User: Which surface of the target does this nanobody cover? The target is a DUF6878 domain-containing protein from Sphingopyxis.

Target sequence: MQPVNKAALFSALKACDIAKIIVRFDGYGDSGQIEEVTAFLADDQECALPDELVELQKIQFGEEAQLAVRTSLTEAIEAIAYAYLASTHSGWENNEGAFGQFLFDVSAGTVTLDYNERYETSENFSHEF

Starting nanobody: QVQLQESGGGTVQPGGSLKLSCSAAPENTDVFVNVGWFRQAPGQEREFVAGINSFFDRTYYADSVKGRFTISRDNAMNAVYLQMNSVKAEDTAVYYCAANDRLTPRWPPESFDYWGQGTQVTVSS

Backbone model:
Amino acid sequence: MQPVNKAALFSALKACDIAKIIVRFDGYGDSGQIEEVTAFLADDQECALPDELVELQKIQFGEEAQLAVRTSLTEAIEAIAYAYLASTHSGWENNEGAFGQFLFDVSAGTVTLDYNERYETSENFSHEF
Amino acid sequence: QVQLQESGGGTVQPGGSLKLSCSAAPENTDVFVNVGWFRQAPGQEREFVAGINSFFDRTYYADSVKGRFTISRDNAMNAVYLQMNSVKAEDTAVYYCAANDRLTPRWPPESFDYWGQGTQVTVSS
């Protein structure tokens, strides 16, 4: 599932001359979300994602016949990033949560995750007046 | 357009169980990627209770209901359910079904485009 969807996304990004995608995410409390999807040309100039559609395979139990979903590049990037988070750090959106970013490097054909966990601690301070 | 309809609300004793249903007309709920249950008690903001994402086949729960409530989808019955077990007085609220078409899970209420009218759940002894 993931390799097929990654390949479909990267093919679409190459066709649009996009060299990199940065996806920022932040999970906190009982929810988490992709905060920002930013695209870059080969010269590191930020660009808008075009209104291209890409076909993704639905993620479900087993590997039997899957329904294909046609969606925007932005939605596809978010879905793929979410799938990587779910497979590597399930529960990232719960409790103290986590934050970080993905780098989709189109020329290298790689997706890199920079993942940071939060945790709760306390410090006691005492003052007398 | 699309109308969401909740059913199954009513009065239940503390520790009891209740099952809520959500359906859509003229379409069914399996055309929406995210379907969620929210609740609102008088004088409070709507809060997320449980959600199901059909693109990833995953369920999500607010901490206050984990282990007690279960969300499920039945494509044959064309419905999304909220099974409420071990109910408490603080579960008293109007429960809303809501839906959006994002592929990724999105649970803030402002992310939802379709809402039901709500069904009252009252937990009383």

Reply: It covers a helical face running from target Glu75 to Ala83, where glutamates sit beside alanines and a tyrosine, and the neighbouring strands bearing Leu56, Lys58 and Val69. The nanobody's CDR3 lies mainly along the helix, while CDR2 spans helix and strands. Numbering is sequential along each chain, with no antibody scheme. All structures and outcomes here are computed predictions, untested by experiment.

User: What does R102S+R106I do?

Reply: This mutant ranks far lower than the start. In CDR3, Arg102 forms salt bridges with target Glu75 and Glu78, and binder Arg106 also pairs with Glu78. Serine and isoleucine offer this acidic patch no positive charge, which may be why the mutant cannot be placed reliably.

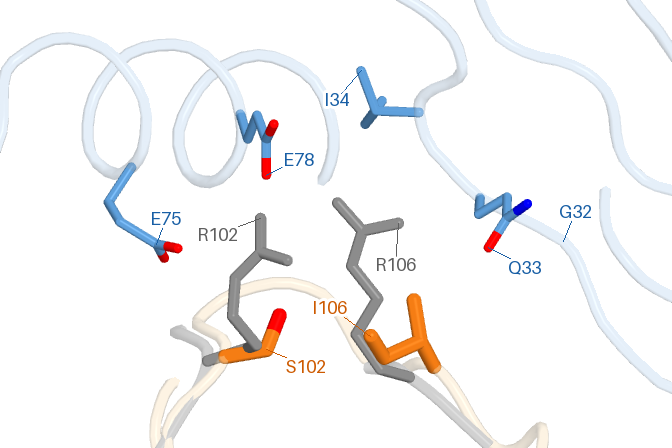
R102S+R106I overlaid on the starting pose near target Glu75 and Glu78, with old side chains gray, new ones orange and target residues blue. The close-ups each come from a single predicted structure, whose polar contacts are dashed; some don't hold up in repeat predictions, and the text doesn't count them.

User: And F55K+F56I, in CDR2?

Reply: It is predicted to destabilize the complex greatly. Binder Phe55 rests against target Leu56, Lys58 and Val69, and binder Phe56 against target Ile59, Ala79, Tyr82 and Ala83. The mutant has no dependable pose. A lysine in a largely nonpolar site beside the target's own lysine is a plausible cause, though the swaps aren't separated.

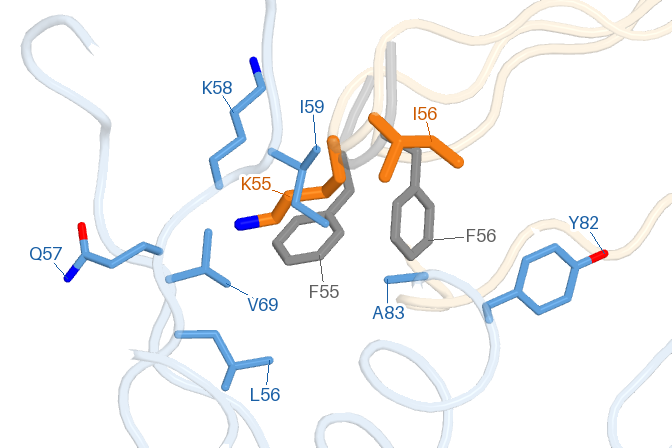
F55K+F56I overlaid on the starting pose, with target Leu56, Lys58 and Tyr82.

User: What about D57S+L103G?

Reply: That scores far below the start, with no clear docking position. Asp57 in CDR2 only grazes the target, but Leu103 in CDR3 sits against target Thr71, Glu75 and Ala79 and makes a backbone hydrogen bond to Glu75. Glycine removes that side chain and loosens the backbone, probably the greater loss.

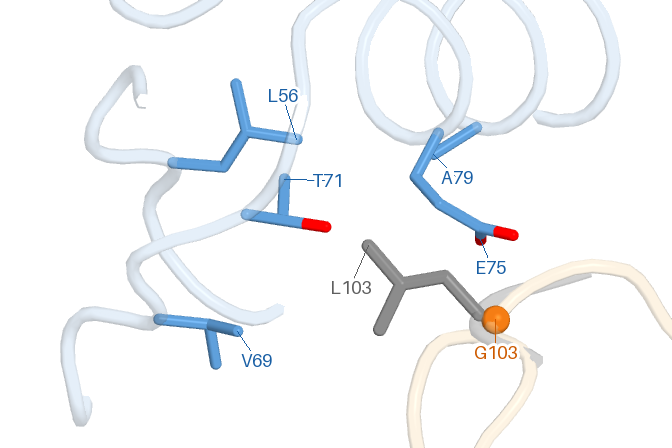
L103G overlaid on the starting pose, with target Thr71, Glu75 and Ala79.

User: How does F55I+F56P fare?

Reply: It ranks far lower. The aromatic rings covering the target's strands and helix disappear, and proline may also distort CDR2. The resulting placement is too uncertain to show new contacts.

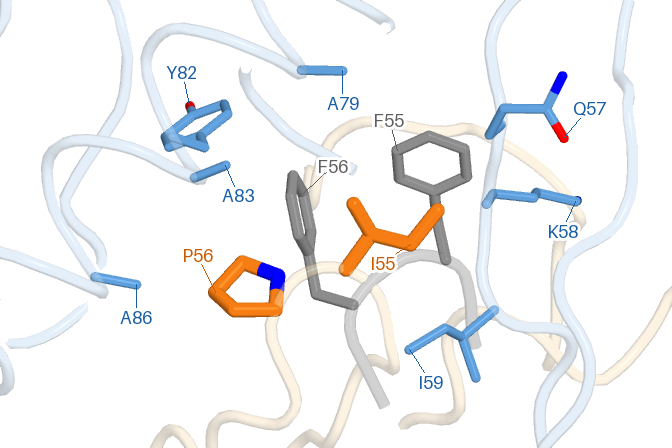
F55I+F56P near target Lys58, Ile59, Ala79 and Tyr82.

User: What happens with F55Q+P105F?

Reply: A large destabilization is predicted, and no trustworthy pose emerges. Glutamine puts a polar amide where binder Phe55 meets target Leu56 and Val69. In CDR3, Pro105 lies against target Tyr82, and phenylalanine there adds bulk while removing a backbone restraint. Either could be responsible.

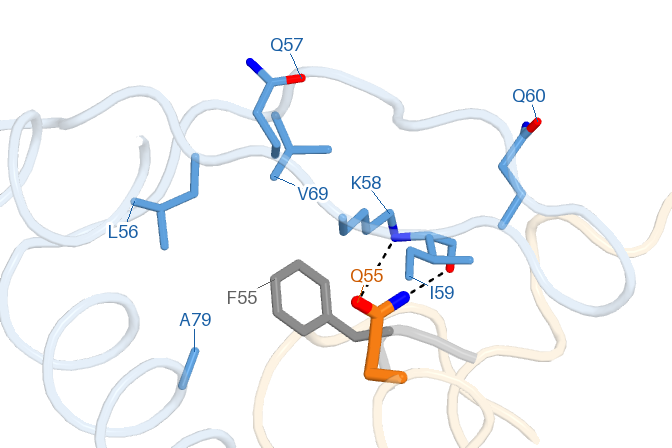
F55Q beside target Leu56, Lys58 and Val69.

User: And R102F+T104D?

Reply: This mutant scores far below the start. Binder Arg102 gives up the charge that pairs with target Glu75 and Glu78, while binder Thr104, nestled against target Glu78, Ala79 and Tyr82, turns acidic. Repulsion seems likely, although there is no reliable structure to inspect.

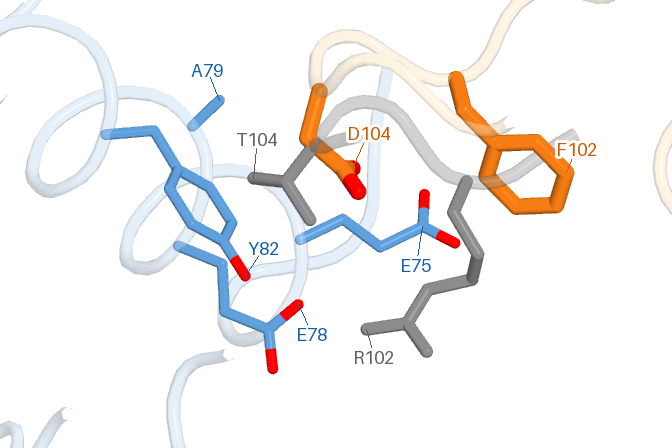
R102F+T104D with target Glu75, Glu78, Ala79 and Tyr82.

User: What does D57G+Y60F do?

Reply: It ranks about level with the start, which remains the running best. Both CDR2 positions are peripheral: Asp57 brushes target Lys58, Ile59 and Gln60, and glycine brushes Gln60 and Phe61. Either ring at binder position 60 only skims target Tyr82 and Glu93. Binder Arg58 gains a hydrogen bond to Tyr82, with no evident net benefit.

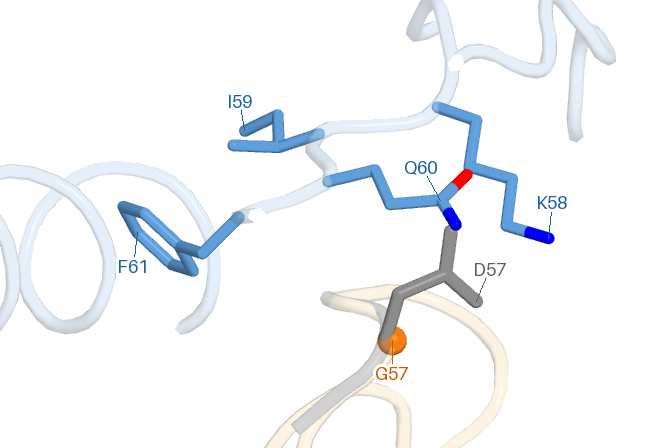
D57G beside target Lys58, Ile59, Gln60 and Phe61.

User: How about F56V+T104V?

Reply: It ranks far higher and becomes the running best. Binder Val56 keeps the contact with target Tyr82 and Ala83 but leaves Ile59 and Ala79. Binder Val104 meets target Glu78, Ala79 and Tyr82 as threonine does, with a methyl replacing the hydroxyl.

The nanobody also shifts. In CDR1, Asp30 and Phe32 gain backbone hydrogen bonds to target Lys58, and Asp30 meets target Gln60. Binder Ser54 loses its backbone bond to Lys58, binder Arg102 its packing against Glu75, and binder Arg106 its salt bridge to Glu78. Compact nonpolar side chains may let the loops seat better on the helix, but neither swap can be credited alone.

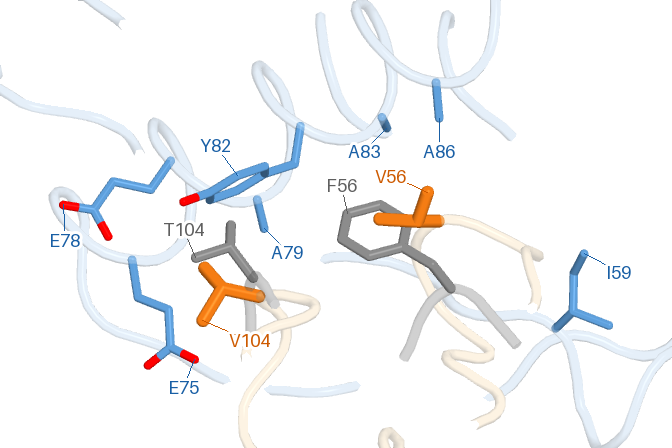
F56V+T104V with target Ile59, Glu78, Ala79, Tyr82 and Ala83.

User: From there, what does D57G+V104I do?

Reply: It scores below the running best. Binder Ile104 touches the same helix residues as valine, and Gly57 grazes target Ile59 where aspartate has no lasting contact. The losses lie elsewhere: binder Arg58, Asp63 and Lys66 part from target Glu93, Asp30 and Asn94, respectively. Extra bulk or a looser CDR2 might lift that edge.

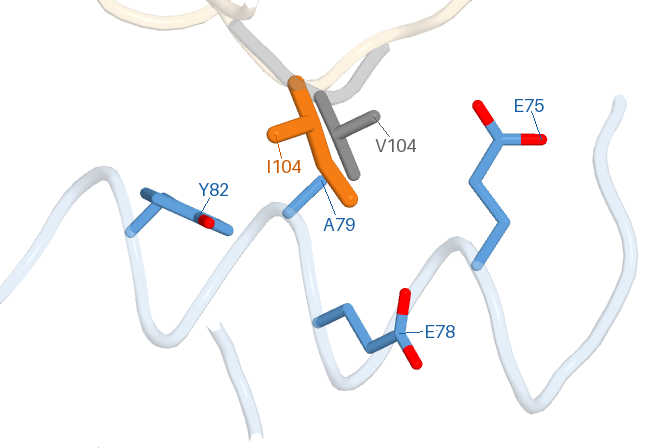
V104I against target Glu78, Ala79 and Tyr82.

User: And V56Y+L103H?

Reply: This pair is predicted to destabilize the complex severely, leaving its arrangement uncertain. Tyrosine brings a large ring to where binder Val56 fits against target Tyr82 and Ala83. Histidine brings polarity to where binder Leu103 lies on target Val69, Thr71, Glu75 and Ala79. Crowding and poorer nonpolar packing are both plausible.

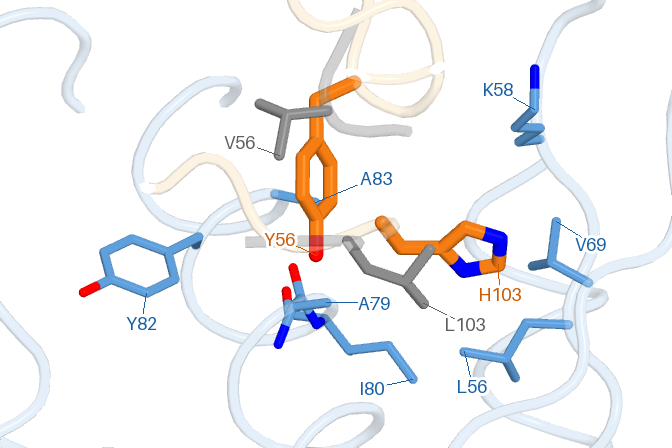
V56Y+L103H overlaid on the earlier pose, with target Val69, Ala79, Tyr82 and Ala83.

User: What comes of I52Y+R58N?

Reply: The mutant scores above the running best and replaces it, so these CDR2 swaps join the valines. Binder Tyr52 lightly touches target Phe61, whereas isoleucine has no persistent partner. Binder Asn58 stays against target Ala86 but lacks arginine's salt bridge to Glu93. These contacts don't readily explain the gain.

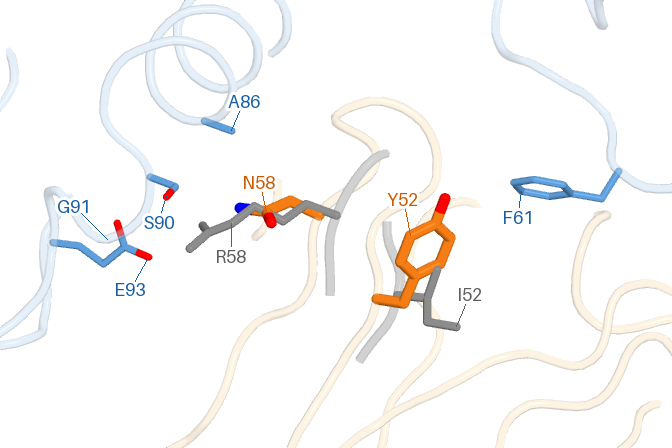
I52Y+R58N near target Phe61, Ala86 and Glu93.

User: How does V33F+F55L compare?

Reply: It ranks far lower. In the running best, binder Phe55 lies against target Asn5, Leu56, Ala79 and Ile80; leucine loses Asn5 and Ile80 and picks up Lys58. In CDR1, Phe33 presses on target Lys58 and Val69, where valine only grazes Lys58. Despite new contacts elsewhere, binder Leu103 loses Val69 and its backbone bond to target Glu75, and binder Arg73 leaves target Phe61. The added ring may displace Leu103 while Leu55 underfills its site.

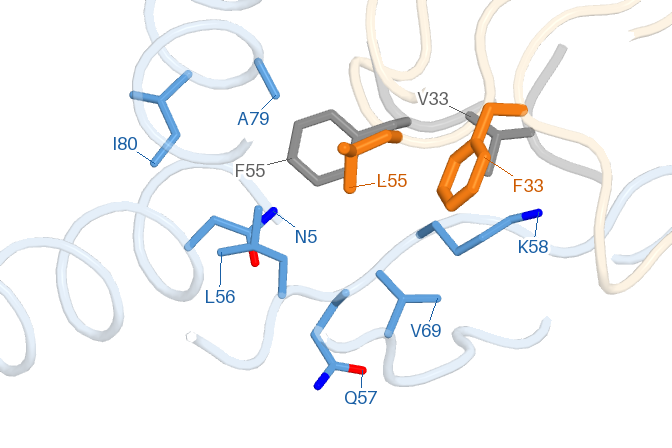
V33F+F55L with target Asn5, Leu56, Lys58, Val69 and Ile80.

User: What about D30N+Y60F?

Reply: It is predicted to destabilize the complex. Binder Asp30 makes a backbone hydrogen bond to target Lys58 and leans on Phe61; asparagine instead meets target Gln60 and bonds to Phe61's backbone. Binder position 60 loses its faint touch on target Glu93. Binder Arg106 regains its salt bridge, but Phe55 loses target Asn5 and Ile80, and Val56 loses target Ala83. Since Y60F also appears in a neutral mutant, D30N is the likelier cause, though unproven.

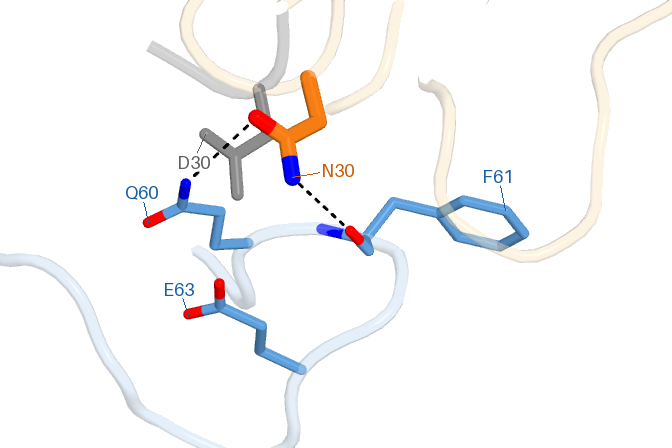
D30N beside target Gln60, Phe61 and Glu63.

User: And S54E+L103W?

Reply: That scores far below the running best, with no credible pose. Binder Ser54 hydrogen-bonds to target Lys58, and glutamate may be too long there despite its complementary charge. Tryptophan may likewise overfill binder Leu103's site between target Val69 and the helix.

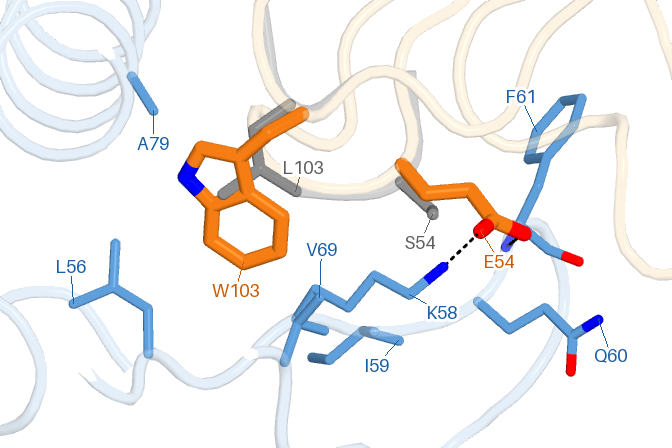
S54E+L103W with target Leu56, Lys58, Val69 and Ala79.

User: What does F55Y+N58R do?

Reply: It ranks lower. Binder Tyr55 hydrogen-bonds to target Asn5, keeps Leu56 and Ala79, and trades Ile80 for Lys58. Binder Arg58 recovers the salt bridge to target Glu93 but leaves Ala86. Other contacts rearrange, and binder Ser54 loses its bond to target Lys58. The new polar interactions apparently don't repay the disturbed fit.

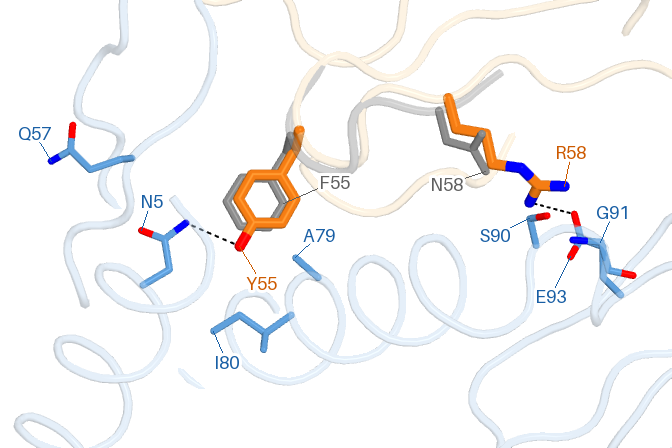
F55Y+N58R near target Asn5, Ala79, Ile80 and Glu93.

User: How does D30P+W107F fare?

Reply: This mutant scores below the running best. Binder Pro30 merely skims target Gln60, without aspartate's backbone bond to target Lys58 or its contact with Phe61. Neither tryptophan nor phenylalanine at CDR3 position 107 steadily touches the target, so proline is the likelier cause, although an indirect effect on CDR3 is possible.

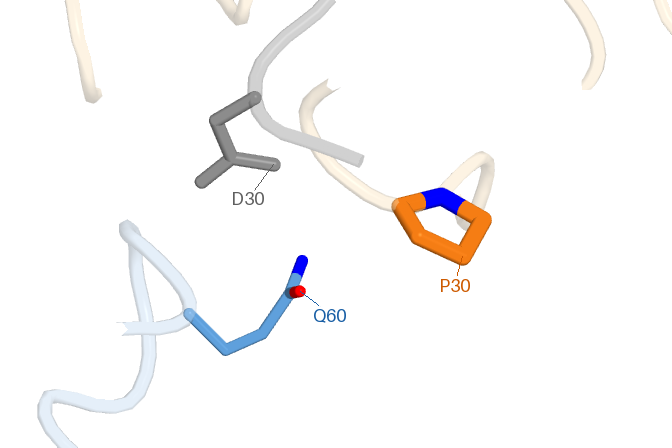
D30P beside target Gln60, with the earlier binder overlaid on the mutant's pose.

User: Which design is best overall?

Reply: The one carrying I52Y+F56V+R58N+T104V. It ranks far higher than the start, and its interface is predicted with confidence.

Its sequence: QVQLQESGGGTVQPGGSLKLSCSAAPENTDVFVNVGWFRQAPGQEREFVAGYNSFVDNTYYADSVKGRFTISRDNAMNAVYLQMNSVKAEDTAVYYCAANDRLVPRWPPESFDYWGQGTQVTVSS

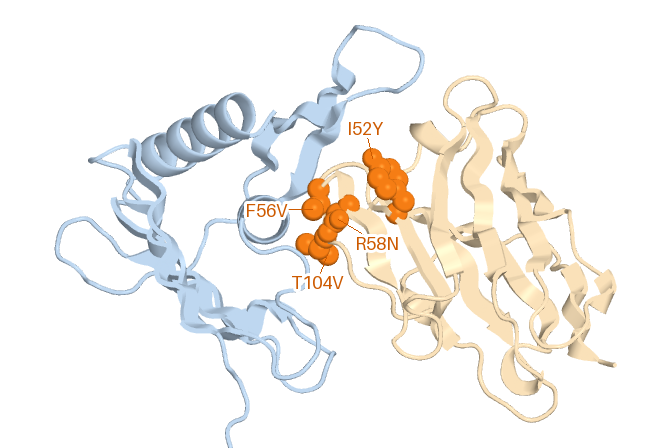
The whole final complex, target pale blue and binder pale orange, with the I52Y+F56V+R58N+T104V side chains as orange spheres.

User: So what does this target want from a binder?

Reply: The predictions favor a closely fitted nonpolar core: binder Phe55 against target Leu56, Ala79 and Ile80, binder Leu103 between strand and helix, and the binder's compact Val56, Val104 and Pro105 around target Tyr82. At the rim, they favor hydrogen bonds to target Lys58 from the binder's small Ser54 and the backbone of its Asp30 and Phe32, along with binder Tyr52 near target Phe61 and binder Asn58 on target Ala86.

Because the swaps come in pairs, single-position rules are inferences. In the binder, the predictions argue against polar or smaller residues at 55, glycine or rings at 103, and asparagine or proline at 30. They also disfavor making CDR3 less positive beside the target's glutamates, whether by removing its arginines or adding an acid at 104.